What a nanobody needs to hold a helical tyrosine on a MEDS domain

The most distinctive feature of this site is a tyrosine on a helix of the target, a MEDS domain-containing protein from a Nitrospirota bacterium. It offers an aromatic ring, a hydroxyl group and a stretch of backbone, and the nanobody studied here uses them from several directions at once. Everything below, structures and outcomes alike, is computed; no experiment has tested any of it. Residues are numbered sequentially along each chain shown, so the nanobody numbers do not follow an antibody scheme.

Target sequence: MALFRVKYLRFMSLTCDTRPQGRHEIVISESLSTKEAHKALFCFDDEAYQIAGEGLFSALRQSASEGALKIHISGGWEWMLCLALWKEGRPAREEVFSLLKTLGLSDDDLRPFTSPDCNDIFHYLCYGQRFDVFRRLCTKAKRVSETKIIHTGSIRINCHLVAEETGQIVASSL
Starting nanobody: QVQLQESGGGLVQAGGSLRLSCAASGNISSISSFGWYRQAPGKEREFVAAILKAGGTFYADSVKGRFTISRDNAKNTVYLQMNSLKPEDTAVYYCASHLLRYWGQGTQVTVSS

The tyrosine is Y127 of the target. In the starting model, binder residues S33, Y37, F47, A50, L99 and L100 all lie against it. Around it, the binder's second loop (CDR2) reaches a greasy patch made by target residues P112, F113 and Y124, while its third loop (CDR3) runs towards E165 and T166. Each candidate below is compared with the reference, meaning the best design so far.

Problem: The first candidate carries S to D at position 33, in the binder's first loop (CDR1). S33 hydrogen-bonds to H123 of the target, and it lies against Y127 while its backbone hydrogen-bonds there. Briefly: S33D and predicted binding?

Solution: Improves it. D33 keeps all of those contacts, although S32 and H98 lose theirs to E165 and L52 loses D120. A likely reason is charge: an acidic side chain may be a stronger partner for the histidine than a neutral serine. D33 joins the reference.

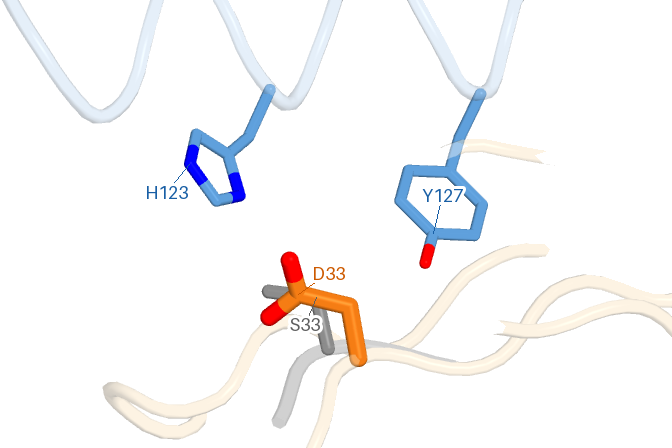
S33D in close-up, with target residues H123 and Y127; the old side chain is gray, the new one orange and the target blue. These views use one predicted model apiece and draw its polar contacts as dashes; some don't hold up in repeat predictions, and the text doesn't count them.

Problem: The next mutation is F to P at position 58, in CDR2. F58 spreads over target residues P112, F113 and Y124. Can F58P be regarded as beneficial for the modelled engagement of the target?

Solution: No, it is predicted to be strongly detrimental. P58 keeps only Y124, and L52 picking up F113 does not make up for the change. Proline is smaller and has no aromatic ring, so it probably covers too little of this greasy patch. The reference keeps F58.

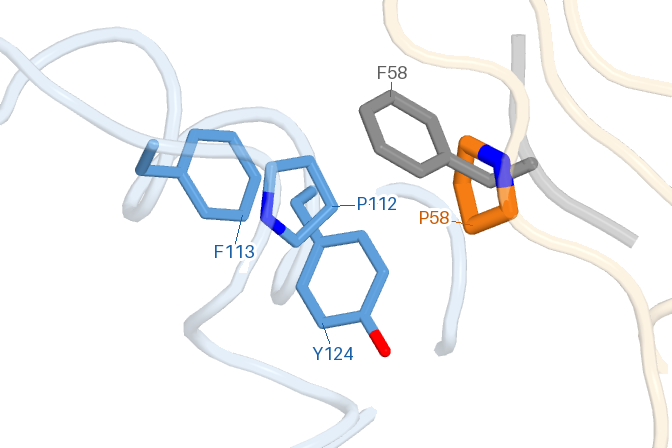
F58P in close-up, with target residues P112, F113 and Y124.

Problem: This candidate changes L to I at position 99, in CDR3. L99 nestles among H123, C126, Y127 and E165 of the target, and its backbone hydrogen-bonds to Y127. Is it true that L99I would leave predicted binding unaffected?

Solution: No, predicted binding would drop sharply. I99 keeps the backbone hydrogen bond but loses its side-chain contact with Y127; new contacts from L52 to D120 and from W103 to M1 do not compensate. The two side chains are equal in size but branch differently, so shape is the probable issue. L99 stays.

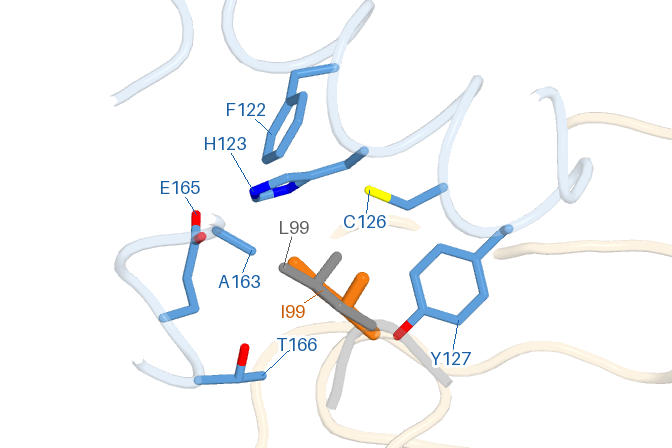
L99I in close-up, with target residues including H123, C126, Y127 and E165.

Problem: Now Y becomes F at position 102, near the end of CDR3. Y102 has no lasting contact with the target. Briefly: Y102F and predicted binding?

Solution: No real effect. F102 makes no lasting contact either, so losing the hydroxyl group probably costs the interface nothing. The reference keeps Y102.

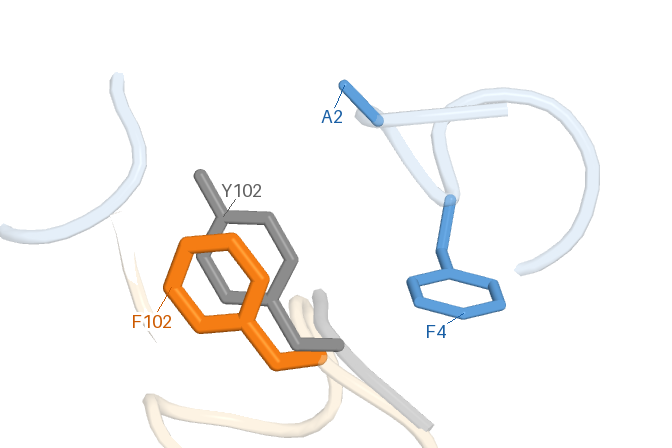
Y102F in close-up, with target residues A2 and F4.

Problem: Three mutations arrive together: D to Y at position 33, F to L at position 58 and Y to W at position 102. D33 bonds to H123 and Y127, F58 covers P112, F113 and Y124, and Y102 touches nothing steadily. Can the trio be regarded as beneficial for predicted engagement of the target?

Solution: No, it is predicted to be severely detrimental. The model cannot settle on a reliable placement for this binder, so there are no new contacts to interpret. The trio swaps an acid for a bulky aromatic and an aromatic for a smaller side chain, but nothing here separates their effects. All three are dropped.

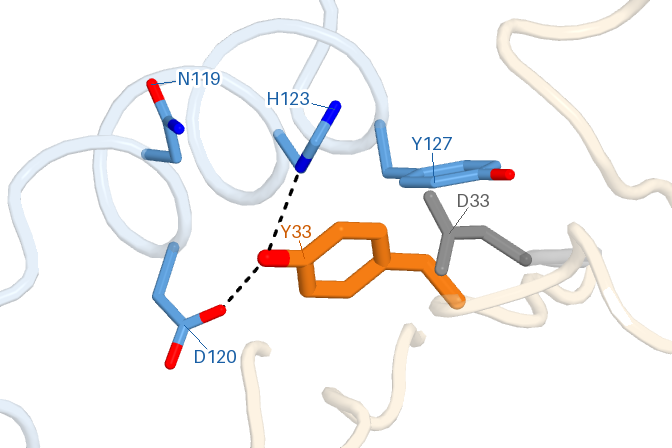
D33Y in close-up, with target residues including D120, H123 and Y127.

Problem: The mutation is G to L at position 56, in CDR2. G56 has no steady contact with the target, though the greasy patch is nearby. Is it true that G56L would leave predicted binding unaffected?

Solution: No, predicted binding would rise. L56 settles against P112 and F113, taking over from F58, which gives up those two residues. Glycine has no side chain to offer, so the gain plausibly comes from placing a greasy one beside a greasy surface. L56 joins D33 in the reference.

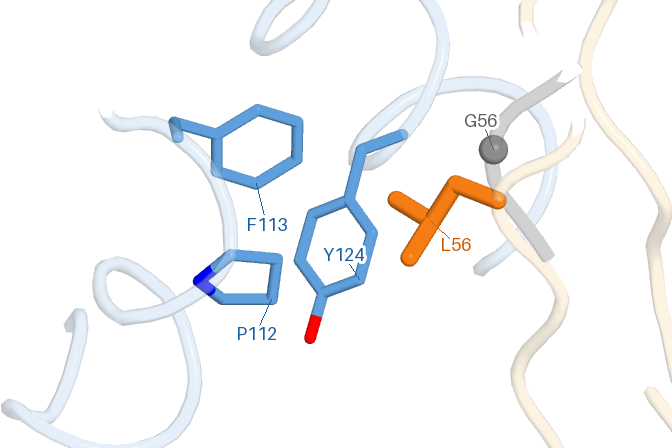
G56L in close-up, with target residues P112, F113 and Y124.

Problem: Next is L to Y at position 100, in CDR3. In the current reference, L100 sits against C126 and Y127 of the target. Briefly: L100Y and predicted binding?

Solution: Impairs it. The whole pose moves: Y100 now meets F4 and T166 and hydrogen-bonds to Q168, while Y37 loses its hydrogen bond to the backbone of Y127 and its contact with Q129. The larger tyrosine may not fit where leucine did, and its new bond does not appear to repay the disruption. L100 stays.

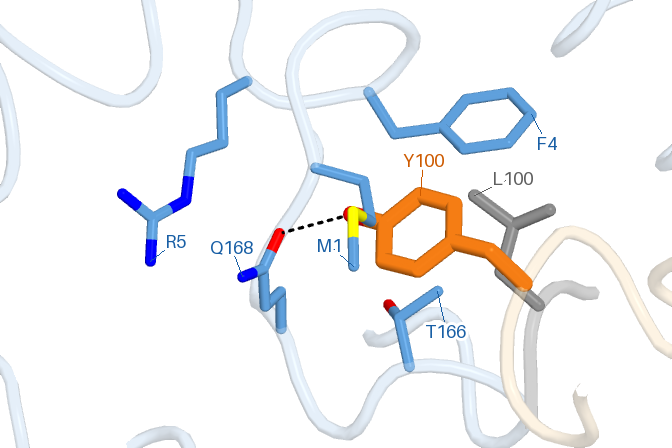
L100Y in close-up, the old binder laid onto the new pose, with target residues including F4, T166 and Q168.

Problem: Another trio: G to F at position 35 in CDR1, with L to I at 99 and L to A at 100 in CDR3. G35 only grazes Y127, L99 fills the space among H123, C126, Y127 and E165, and L100 rests on C126 and Y127. Can these changes be regarded as beneficial for predicted engagement?

Solution: No, they are predicted to be strongly detrimental, and again no trustworthy pose emerges. L99I was already costly alone, so it may well contribute, but the shares of G35F and L100A remain unknown. The reference is unchanged.

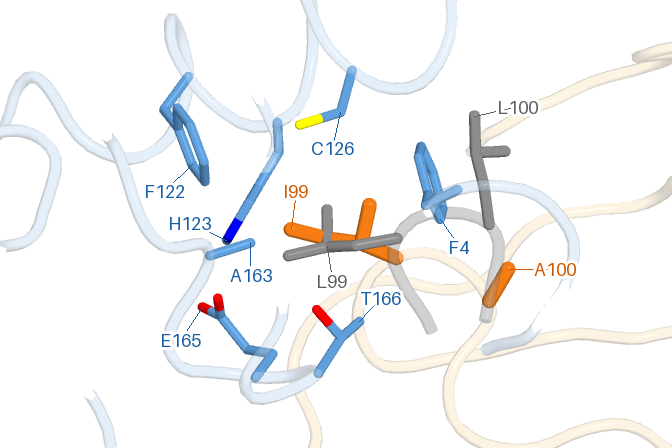
L99I and L100A in close-up, with target residues including H123, C126 and E165.

Problem: Here H becomes P at position 98, at the start of CDR3. H98 contributes a backbone hydrogen bond to Y127. Is it true that H98P would leave predicted binding unaffected?

Solution: No, predicted binding would drop severely. P98 merely skims Y127 and T166, the backbone hydrogen bond is gone, and L52 loses Y124. Proline's backbone is poorly suited to hydrogen bonding, which probably explains much of the damage. H98 stays.

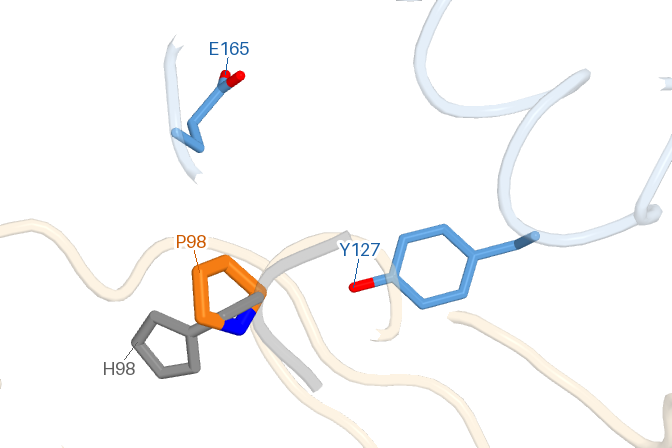
H98P in close-up, with target residues Y127 and E165.

Problem: Three mutations are combined: A to S at position 54 in CDR2, H to K at 98 and R to L at 101, both in CDR3. A54 has no steady contact, H98 holds Y127 through its backbone, and R101 leans on T166. Briefly: this combination and predicted binding?

Solution: Improves it. K98 keeps the backbone hydrogen bond and adds contact with E165, L101 still leans on T166, and S54 comes just within reach of D120; D33 loses its backbone hydrogen bond to Y127. Lysine's positive charge suits the acidic E165, but the gain cannot be assigned to any one change. All three enter the reference.

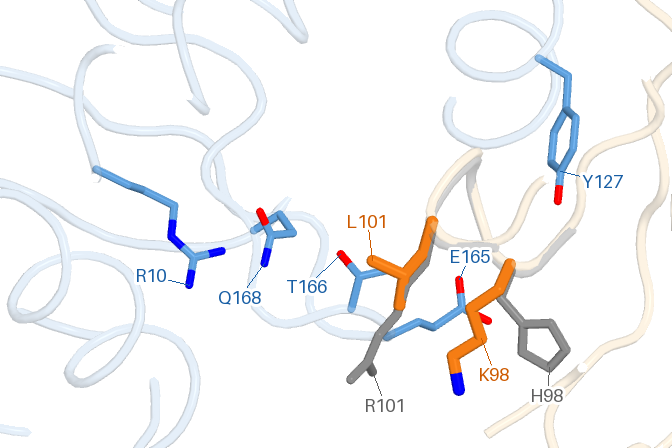
R101L and H98K in close-up, with target residues including Y127, E165 and T166.

Problem: The mutation is L to I at position 56. L56 covers P112 and F113 of the target. Can L56I be regarded as beneficial for predicted engagement?

Solution: No, it is predicted to be inconsequential. I56 covers the same two residues, and S54 gains a hydrogen bond to D120 without a visible benefit. Both side chains are greasy and equal in size, which probably suffices here. L56 stays.

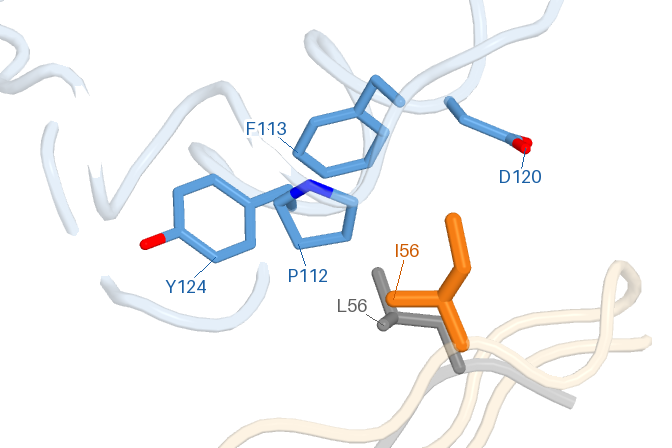
L56I in close-up, with target residues P112, F113, D120 and Y124.

Problem: In CDR1, F becomes L at position 34. F34 makes only marginal contact with Y127. Is it true that F34L would leave predicted binding unaffected?

Solution: Yes, essentially unaffected. L34 is just as marginal, and S54 again gains a hydrogen bond to D120. With so little contact to begin with, the loss of an aromatic ring probably matters little. F34 stays.

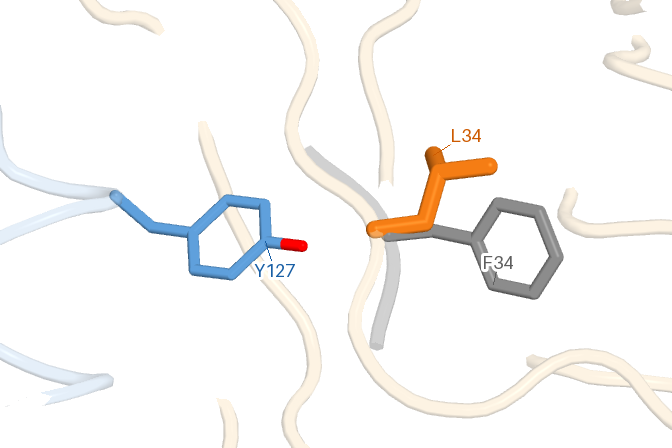
F34L in close-up, with target residue Y127.

Problem: The same position now goes from F to W, a larger aromatic. F34 still has only its slight contact with Y127. Briefly: F34W and predicted binding?

Solution: No clear effect. W34 touches Y127 as lightly as before, while K98 gains contact with T166. The added bulk apparently finds no extra surface to use. F34 stays.

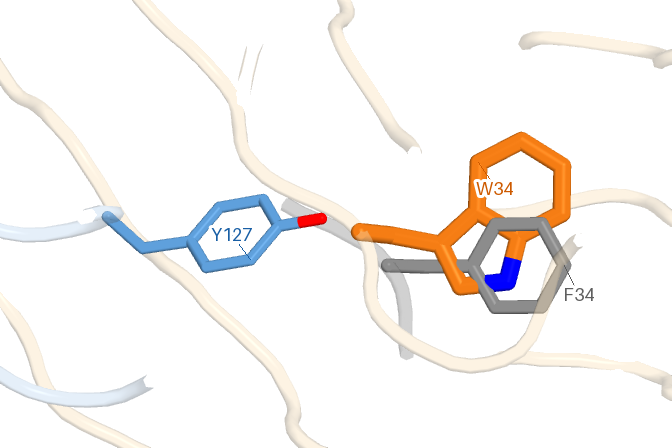
F34W in close-up, with target residue Y127.

Problem: Position 100 returns, this time L to R. L100 rests on C126 and Y127. Can L100R be regarded as beneficial for predicted engagement?

Solution: No, it is predicted to be inconsequential. R100 keeps both contacts, adds Q129 and F131, and hydrogen-bonds to Q129. However, F47 loses its backbone hydrogen bond to Q129, and L52 trades Y124 for Y127, so gains and losses may cancel. L100 stays.

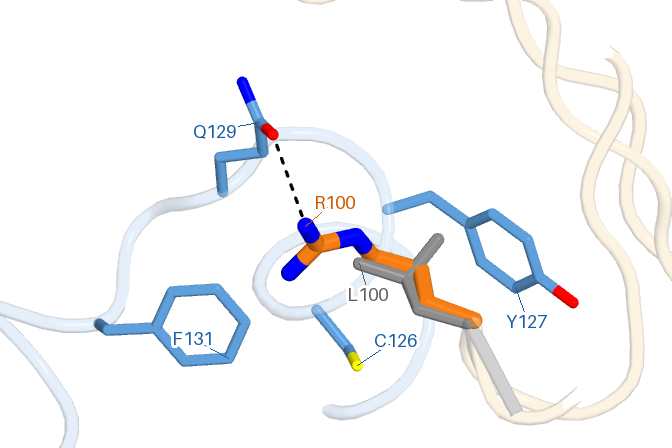
L100R in close-up, with target residues C126, Y127, Q129 and F131.

Problem: The mutation is S to T at position 54. S54 lies at the edge of D120's reach. Is it true that S54T would leave predicted binding unaffected?

Solution: Yes, essentially unaffected. T54 has the same faint contact with D120. Both residues are small and carry a hydroxyl group, so the similarity is unsurprising. S54 stays.

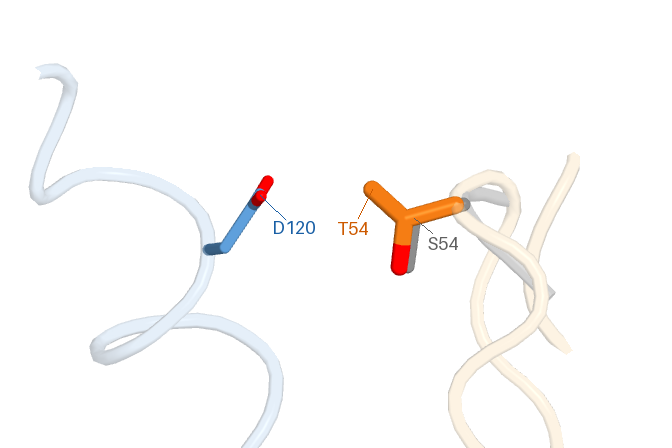
S54T in close-up, with target residue D120.

The best design overall is therefore the reference carrying S33D, G56L, A54S, H98K and R101L. It is predicted to be far better than the starting nanobody, with a confidently modelled interface.

Final nanobody: QVQLQESGGGLVQAGGSLRLSCAASGNISSISDFGWYRQAPGKEREFVAAILKSGLTFYADSVKGRFTISRDNAKNTVYLQMNSLKPEDTAVYYCASKLLLYWGQGTQVTVSS

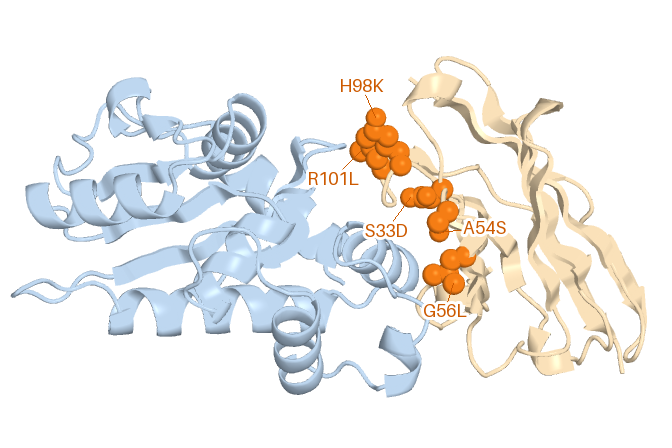
The whole final complex, target pale blue and binder pale orange, with side chains that differ from the start as orange spheres.

What does this target want from a binder? The predictions favor close coverage of Y127 and its neighbors. Position 99 should stay leucine, since even isoleucine is costly. Position 98 needs a backbone that can bond to Y127, so proline is to be avoided; lysine looks suitable beside E165, though it was tested only in company, as was leucine at 101. Position 33 favors an acid facing H123. On the greasy patch, phenylalanine at 58 clearly beats proline, and position 56 wants a greasy side chain, with leucine and isoleucine equivalent. Position 100 accepts leucine or arginine but not tyrosine. Positions 34 and 54 tolerate the similar residues tried, and 102 accepts phenylalanine, so they offer little leverage. Y37 and F47 also hold the Y127 region in the model, but neither was varied, so their importance remains an inference.